Engineer: Which surface does this nanobody cover on its target, a DUF86 domain-containing protein?

Target: MERNDRIYVLHAVDAAEKALEISGRIQRKDLDSDEIYGLALIRLLEIIGEAANLVSADFQEKYPAIPWKHMISMRNRLIHGYFDINYDIVWDTVKNDLPPLIKSLKQALK

Starting nanobody: QVQLVESGGGLVQVGGSLRLSCVVSGSTFSGSSVGWYRQAPGKRREMVADIHRWGDADYAGSVKGRFTISRDNAKKTSYLQMNNVKPEDTGVYYCRLLFFGEYWGQGTQVTVSS

Structure prediction before any mutation:
């Protein structure tokens, strides 16, 4: 296990927890009315993907239940067309995909 | 790579039934939400049915009581059972997966004729 792998996993956990914290303080409709929340959530999801992309192939193979390739490609699945962001999908990703991801990533750190 | 392949479309008479299938590869499937959307010529793509990762289903009002969505996680497949079809059900039916973003199939044509 590379020391850098652990650092990148911690960065992904931190970004995911921040996204959940933000989403807990707002409602879905706030993404339509306040551009700052949408931008913050998108950037945090990008950080998760960037961190996953830096995790070594060996570490990813050791923990195949973690959806590494989905994490890495996530930004491309949230943006459709030229800067067309679907905030329904952003919201779903944060509320439904991040909680089990955090659990799996923290388990890999043990 | 994640791929969604729809099948089961075709010609069906008014009042008849048709079963659509969506096979997903390259994903765990069981941790995702799966939905069916449709697009008639000149219209926007609209939600028909969605089945949440825990099995709860939602339906558009226009199909409630006539269509049933289901999933088989072992086969990584979602089904749309279309009963008592109407001319308004004609369109291209697309499978959509939600799992760290959105994935779409190529669609399967359903044509309801009298």

Analyst: A mostly helical patch, where the target's nonpolar Pro67, Met74, Ile89 and Leu101 lie among His70, Arg77, Asn96 and Asp97. The binder covers it mainly with its CDR3 loop. Numbering is sequential along each chain. Every structure and outcome here is a model's prediction, plausible but unverified by measurement.

Engineer: Can I order His52→Lys/Glu102→Ala without worrying about losing binding?

Analyst: Yes, predicted binding improves, and this candidate becomes the template. In CDR2, Lys52 grazes the target's Asp92 and Asn96, where histidine made no steady contact. In CDR3, Ala102 still rests against the target's Ile89 and adds a backbone-to-backbone hydrogen bond with Arg77. The binder's Phe100 and Gly101 also gain backbone bonds, to Arg77 and Thr93 respectively. The loop may be settling closer, but this candidate can't divide the credit between its edits.

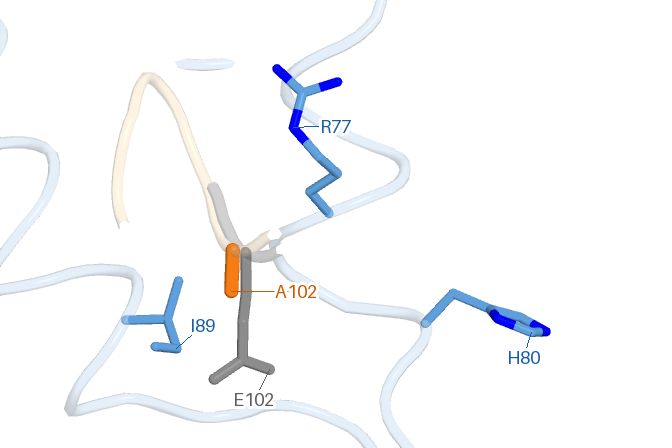
Glu102→Ala, with the old side chain gray, the new one orange, and the target's Arg77, His80 and Ile89 blue. Dashes in these pictures mark polar contacts in a single prediction; only those that persist from model to model count as bonds in the text.

Engineer: Is Gly101→Lys an upgrade?

Analyst: No, a large predicted downgrade. Gly101 in CDR3 bonds through its backbone to the target's Thr93, while the lysine variant has no reliable placement. Probably there is no room for a long, charged side chain, or the loop needs glycine's flexibility.

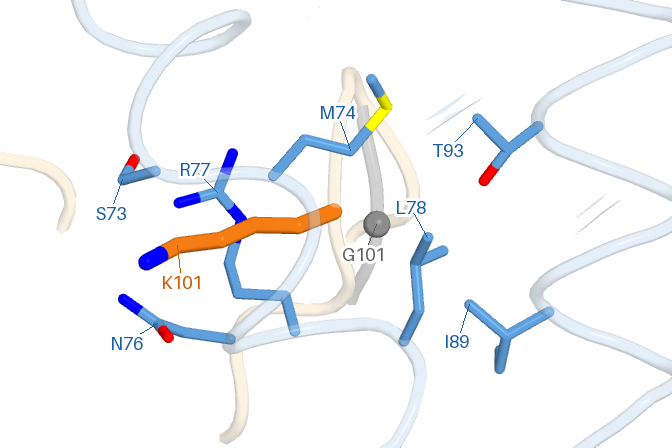
Gly101→Lys, overlaid on the template's pose near the target's Met74, Arg77, Ile89 and Thr93.

Engineer: Does Tyr103→Glu confer improved recognition of the target?

Analyst: No, predicted recognition worsens sharply. Tyr103 in CDR3 both lies against and hydrogen-bonds to the target's His70 and Arg77. Glutamate might seem a natural partner for arginine, yet no convincing complex emerges, suggesting that charge can't replace the ring.

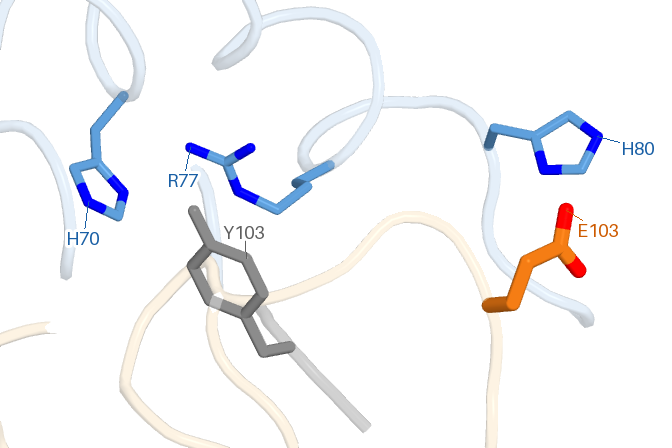
Tyr103→Glu, superimposed on the template's pose beside the target's His70, Arg77 and His80.

Engineer: Assess whether Tyr103→Gly damages binding to the target.

Analyst: It does; modelled binding suffers badly, again without a dependable pose. Glycine removes the side chain that met His70 and Arg77 and adds no charge, so losing tyrosine is the likely problem in both variants.

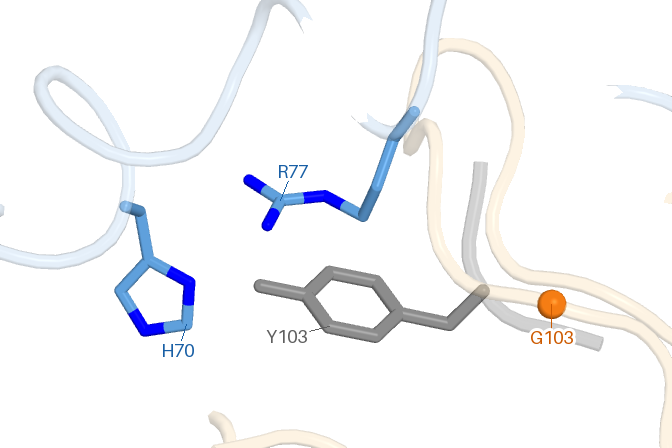
Tyr103→Gly, overlaid on the template's pose with the target's His70 and Arg77.

Engineer: True or false: the Gly31→Leu variant would outperform the template in binding the target.

Analyst: True, it is predicted to, and it becomes the template. Neither residue at this CDR1 position touches the target steadily. The binder's Leu98 gains contact with the target's Asn96, so the effect may be indirect, but the contacts don't establish why.

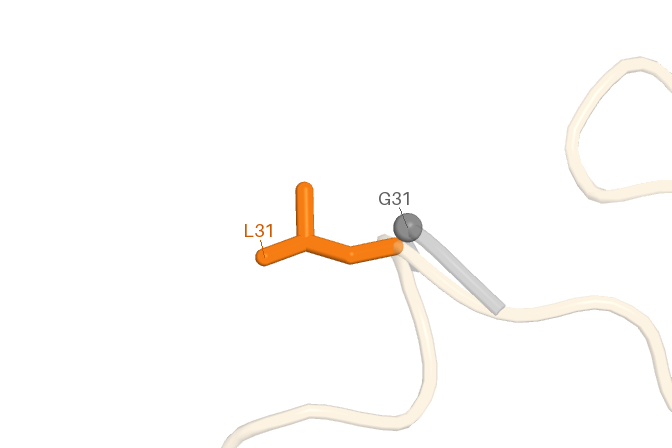
Gly31→Leu, with no target residue near enough to draw.

Engineer: What's your best estimate of whether Ala102→Gln strengthens, weakens or preserves binding?

Analyst: Weakens it greatly, by this estimate. Glutamine keeps the Ile89 contact but loses the backbone bond to Arg77. The binder's Arg44 and Arg96 lose their salt bridges to the target's Asp84 and Asp92, and Leu98 leaves Asn96. The binder's Val2 now touches His70 and its Arg53 pairs with Asp97, without making up the loss. The longer side chain plausibly unseats the loop.

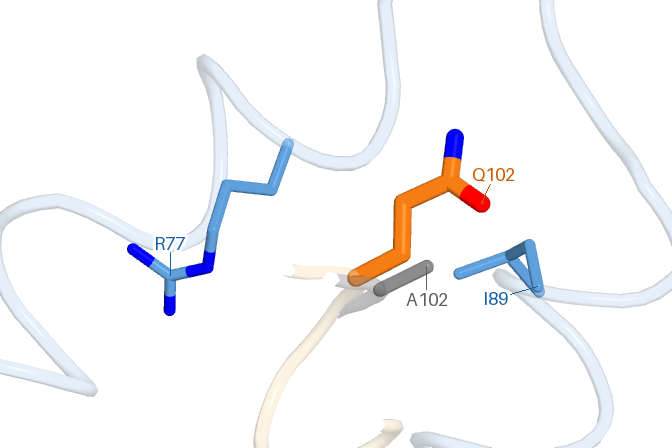
Ala102→Gln beside the target's Arg77 and Ile89.

Engineer: Can I order Ala57→Thr/Phe100→Met and expect to keep binding?

Analyst: No, binding likely drops in the model. Position 57 in CDR2 has no steady target contact either way. Phe100 in CDR3 nestles among the target's Pro67, His70, Met71, Met74, Asp97 and Leu101. Methionine keeps the backbone bonds to Arg77 and Asp97 but loses Pro67 and Met71, and the Arg44 salt bridge goes too. Position 100 is the suspect, though this pair can't prove it.

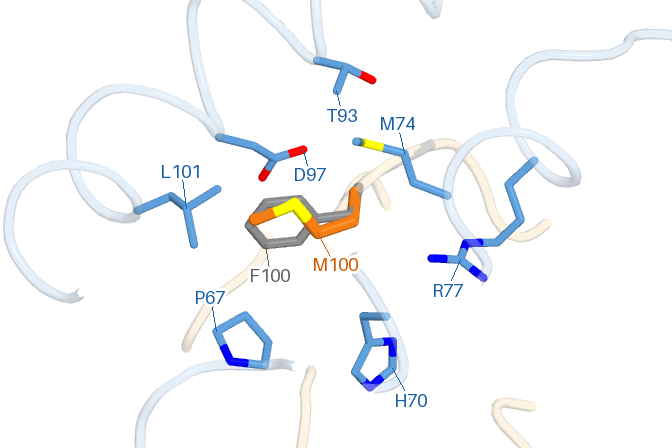
Phe100→Met among the target's Pro67, His70, Met74, Asp97 and Leu101.

Engineer: Would Phe99→Leu be an upgrade?

Analyst: No, a predicted downgrade. Phe99 in CDR3 spans the target's Pro67 and His70, whereas leucine reaches only His70. The Arg44 salt bridge and Leu98's contact with Asn96 also disappear. Leucine is hydrophobic too, but seemingly lacks the broad, flat face needed to cover the proline.

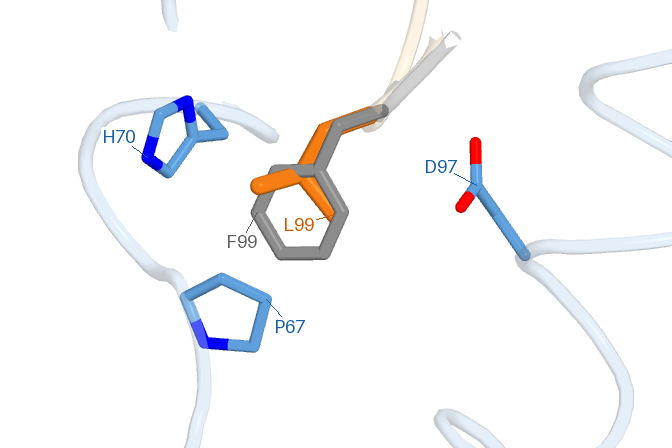
Phe99→Leu near the target's Pro67, His70 and Asp97.

Engineer: Does Phe100→Met alone improve recognition?

Analyst: No, computed recognition worsens. The target's Pro67 and Met71 again drop out of contact while the backbone bonds persist. This edit is therefore enough to hurt by itself, probably because a slim, flexible chain fills the largely nonpolar site less completely than a ring.

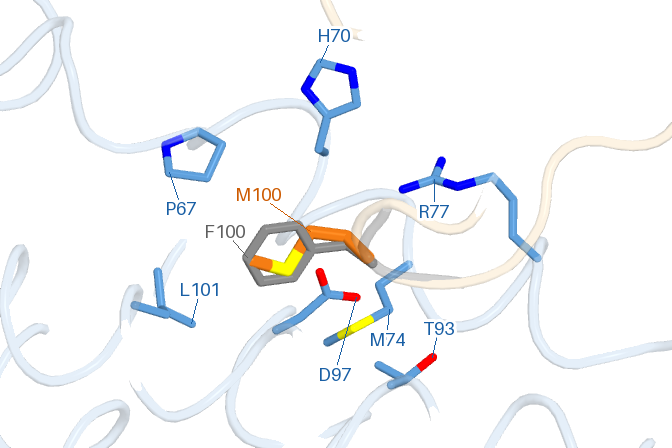
Phe100→Met with the target's Pro67, His70, Met74, Arg77 and Leu101.

Engineer: Assess whether Ser33→Thr harms binding.

Analyst: It doesn't; predicted binding is about the same, and the template stays. Either small hydroxyl side chain at this CDR1 position just brushes the target's Asn96. The binder's Arg44 loses its salt bridge to Asp84 here too, which suggests that pairing matters little on its own.

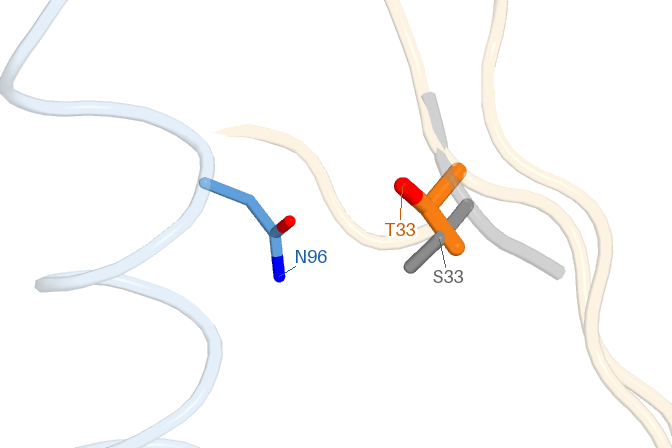
Ser33→Thr next to the target's Asn96.

Engineer: True or false: Ala102→Glu would beat the template at binding.

Analyst: False, it is expected to underperform. Restoring the original glutamate keeps the Ile89 contact, but the pose shifts and the backbone bond to Arg77 breaks. The salt bridges to the target's Asp84 and Asp92 go, as does Leu98's contact with Asn96. Since Lys52 is still present, this shows alanine contributing in its own right.

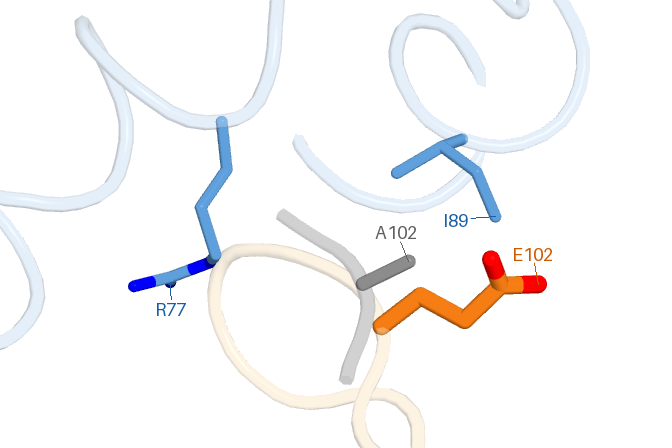
Ala102→Glu alongside the target's Arg77 and Ile89.

Engineer: By your best estimate, does Phe99→Met strengthen, weaken or preserve binding?

Analyst: Weakens it markedly, as predicted here. Like leucine, methionine keeps the target's His70 and loses Pro67, and a backbone bond to Arg77 doesn't rescue it. Both results point to the ring's value, though the contacts don't explain why this loss is larger.

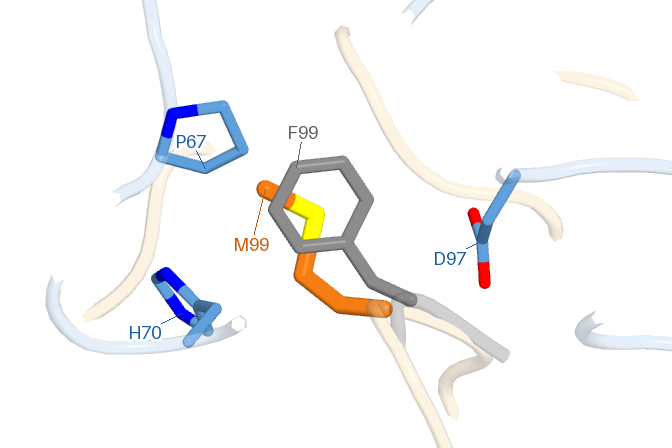
Phe99→Met near the target's Pro67, His70 and Asp97.

Engineer: Can I order Phe99→Leu/Phe100→Met without risking binding?

Analyst: No, predicted binding falls steeply, and the model finds no trustworthy pose. Each edit alone gives up a contact with the target's Pro67. Together they remove both rings from the Pro67 and His70 patch, perhaps leaving too little to anchor CDR3.

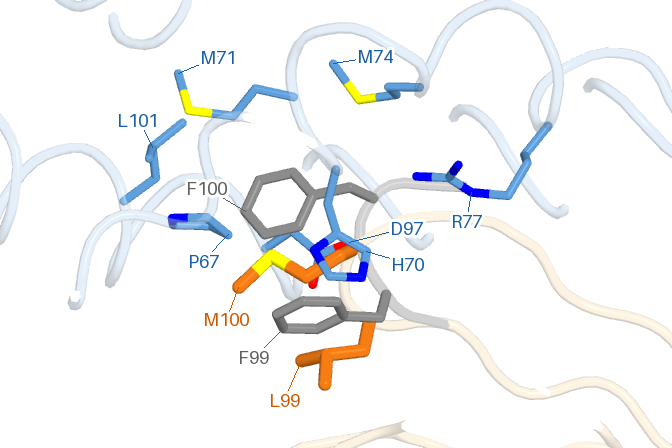
Phe99→Leu/Phe100→Met, laid over the template's pose by the target's Pro67, His70, Met71 and Met74.

Engineer: Is Thr28→Asn/Phe100→Met an upgrade?

Analyst: No, a downgrade in the prediction. Thr28 in CDR1 skims the target's His70, while asparagine makes no steady contact. Met100 again misses Pro67 and Met71. The binder's Arg96 and Trp104 gain contact with Ile89, and the Arg44 salt bridge is lost. Because Met100 hurts alone, asparagine's own effect remains unclear.

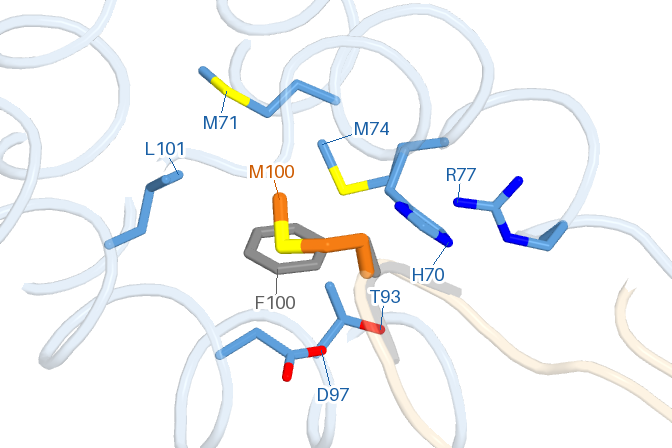
Phe100→Met among the target's His70, Met71, Met74, Asp97 and Leu101.

Engineer: Does Ala102→Arg give better recognition of the target?

Analyst: No, modelled recognition is far worse, with no credible binding pose. Alanine touches the target's Ile89 while bonding to the Arg77 backbone. Neutral, acidic and basic replacements all fare worse, so their shared bulk is a likelier cause than any particular charge.

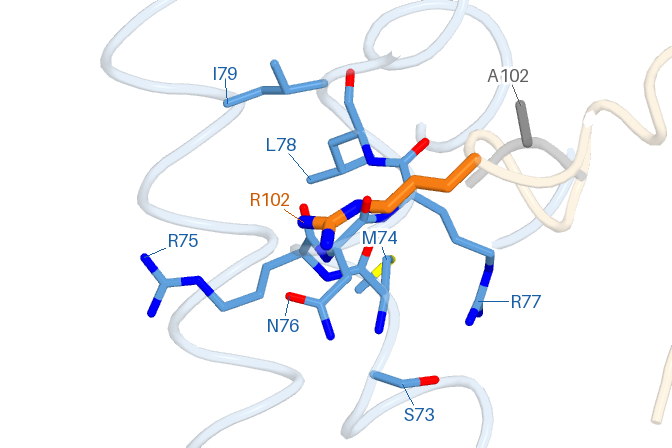
Ala102→Arg, placed on the template's pose near the target's Met74, Asn76, Arg77 and Leu78.

Engineer: Assess whether Thr28→Ile damages binding.

Analyst: It doesn't; predicted binding improves, and this becomes the template. Where threonine only skims the target's His70, isoleucine sits against it. Both are branched near the backbone, but isoleucine is larger and nonpolar, which probably gives the histidine ring more surface to rest on.

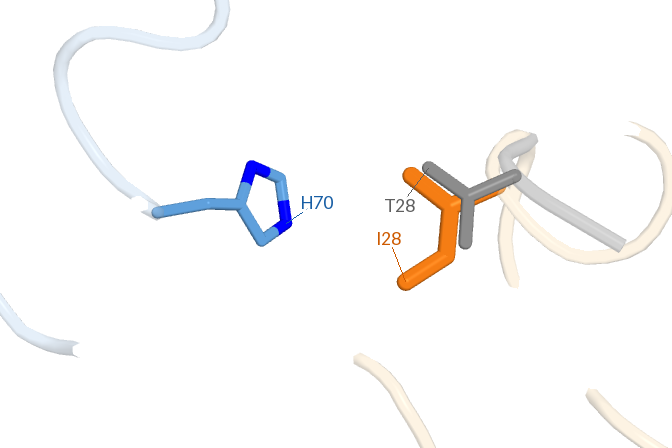
Thr28→Ile beside the target's His70.

Engineer: Which design comes out best overall?

Analyst: The one carrying Thr28→Ile/Gly31→Leu/His52→Lys/Glu102→Ala. It is predicted to bind far better than the start, with moderate confidence in the modelled interface.

Final nanobody: QVQLVESGGGLVQVGGSLRLSCVVSGSIFSLSSVGWYRQAPGKRREMVADIKRWGDADYAGSVKGRFTISRDNAKKTSYLQMNNVKPEDTGVYYCRLLFFGAYWGQGTQVTVSS

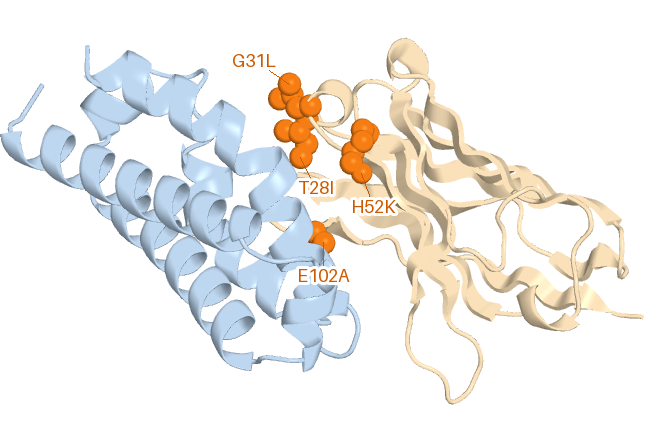
The final complex, with the target pale blue, the binder pale orange, and side chains that differ from the start as orange spheres.

Engineer: So what does this target want from a binder?

Analyst: The predictions favor a closely seated CDR3 with aromatic side chains: Phe99 over the target's Pro67 and His70, Phe100 reaching Met71, Met74 and Leu101, and Tyr103 against His70 and Arg77. Between the rings they favor small residues, Gly101 and Ala102, whose backbones bond to the target's Thr93 and Arg77.

Nonpolar Ile28 adds cover on His70. Leu31 helps for unclear reasons, and Lys52 is never assessed alone. The binder's Arg96 pairs with Asp92, Leu98 touches Ile89 and Asn96, and framework residues Tyr37, Arg45 and Trp104 meet Ile85, though no candidate edits these positions. The predictions argue against trading the rings at 99, 100 or 103 for nonaromatic residues, and against long side chains at 101 or 102.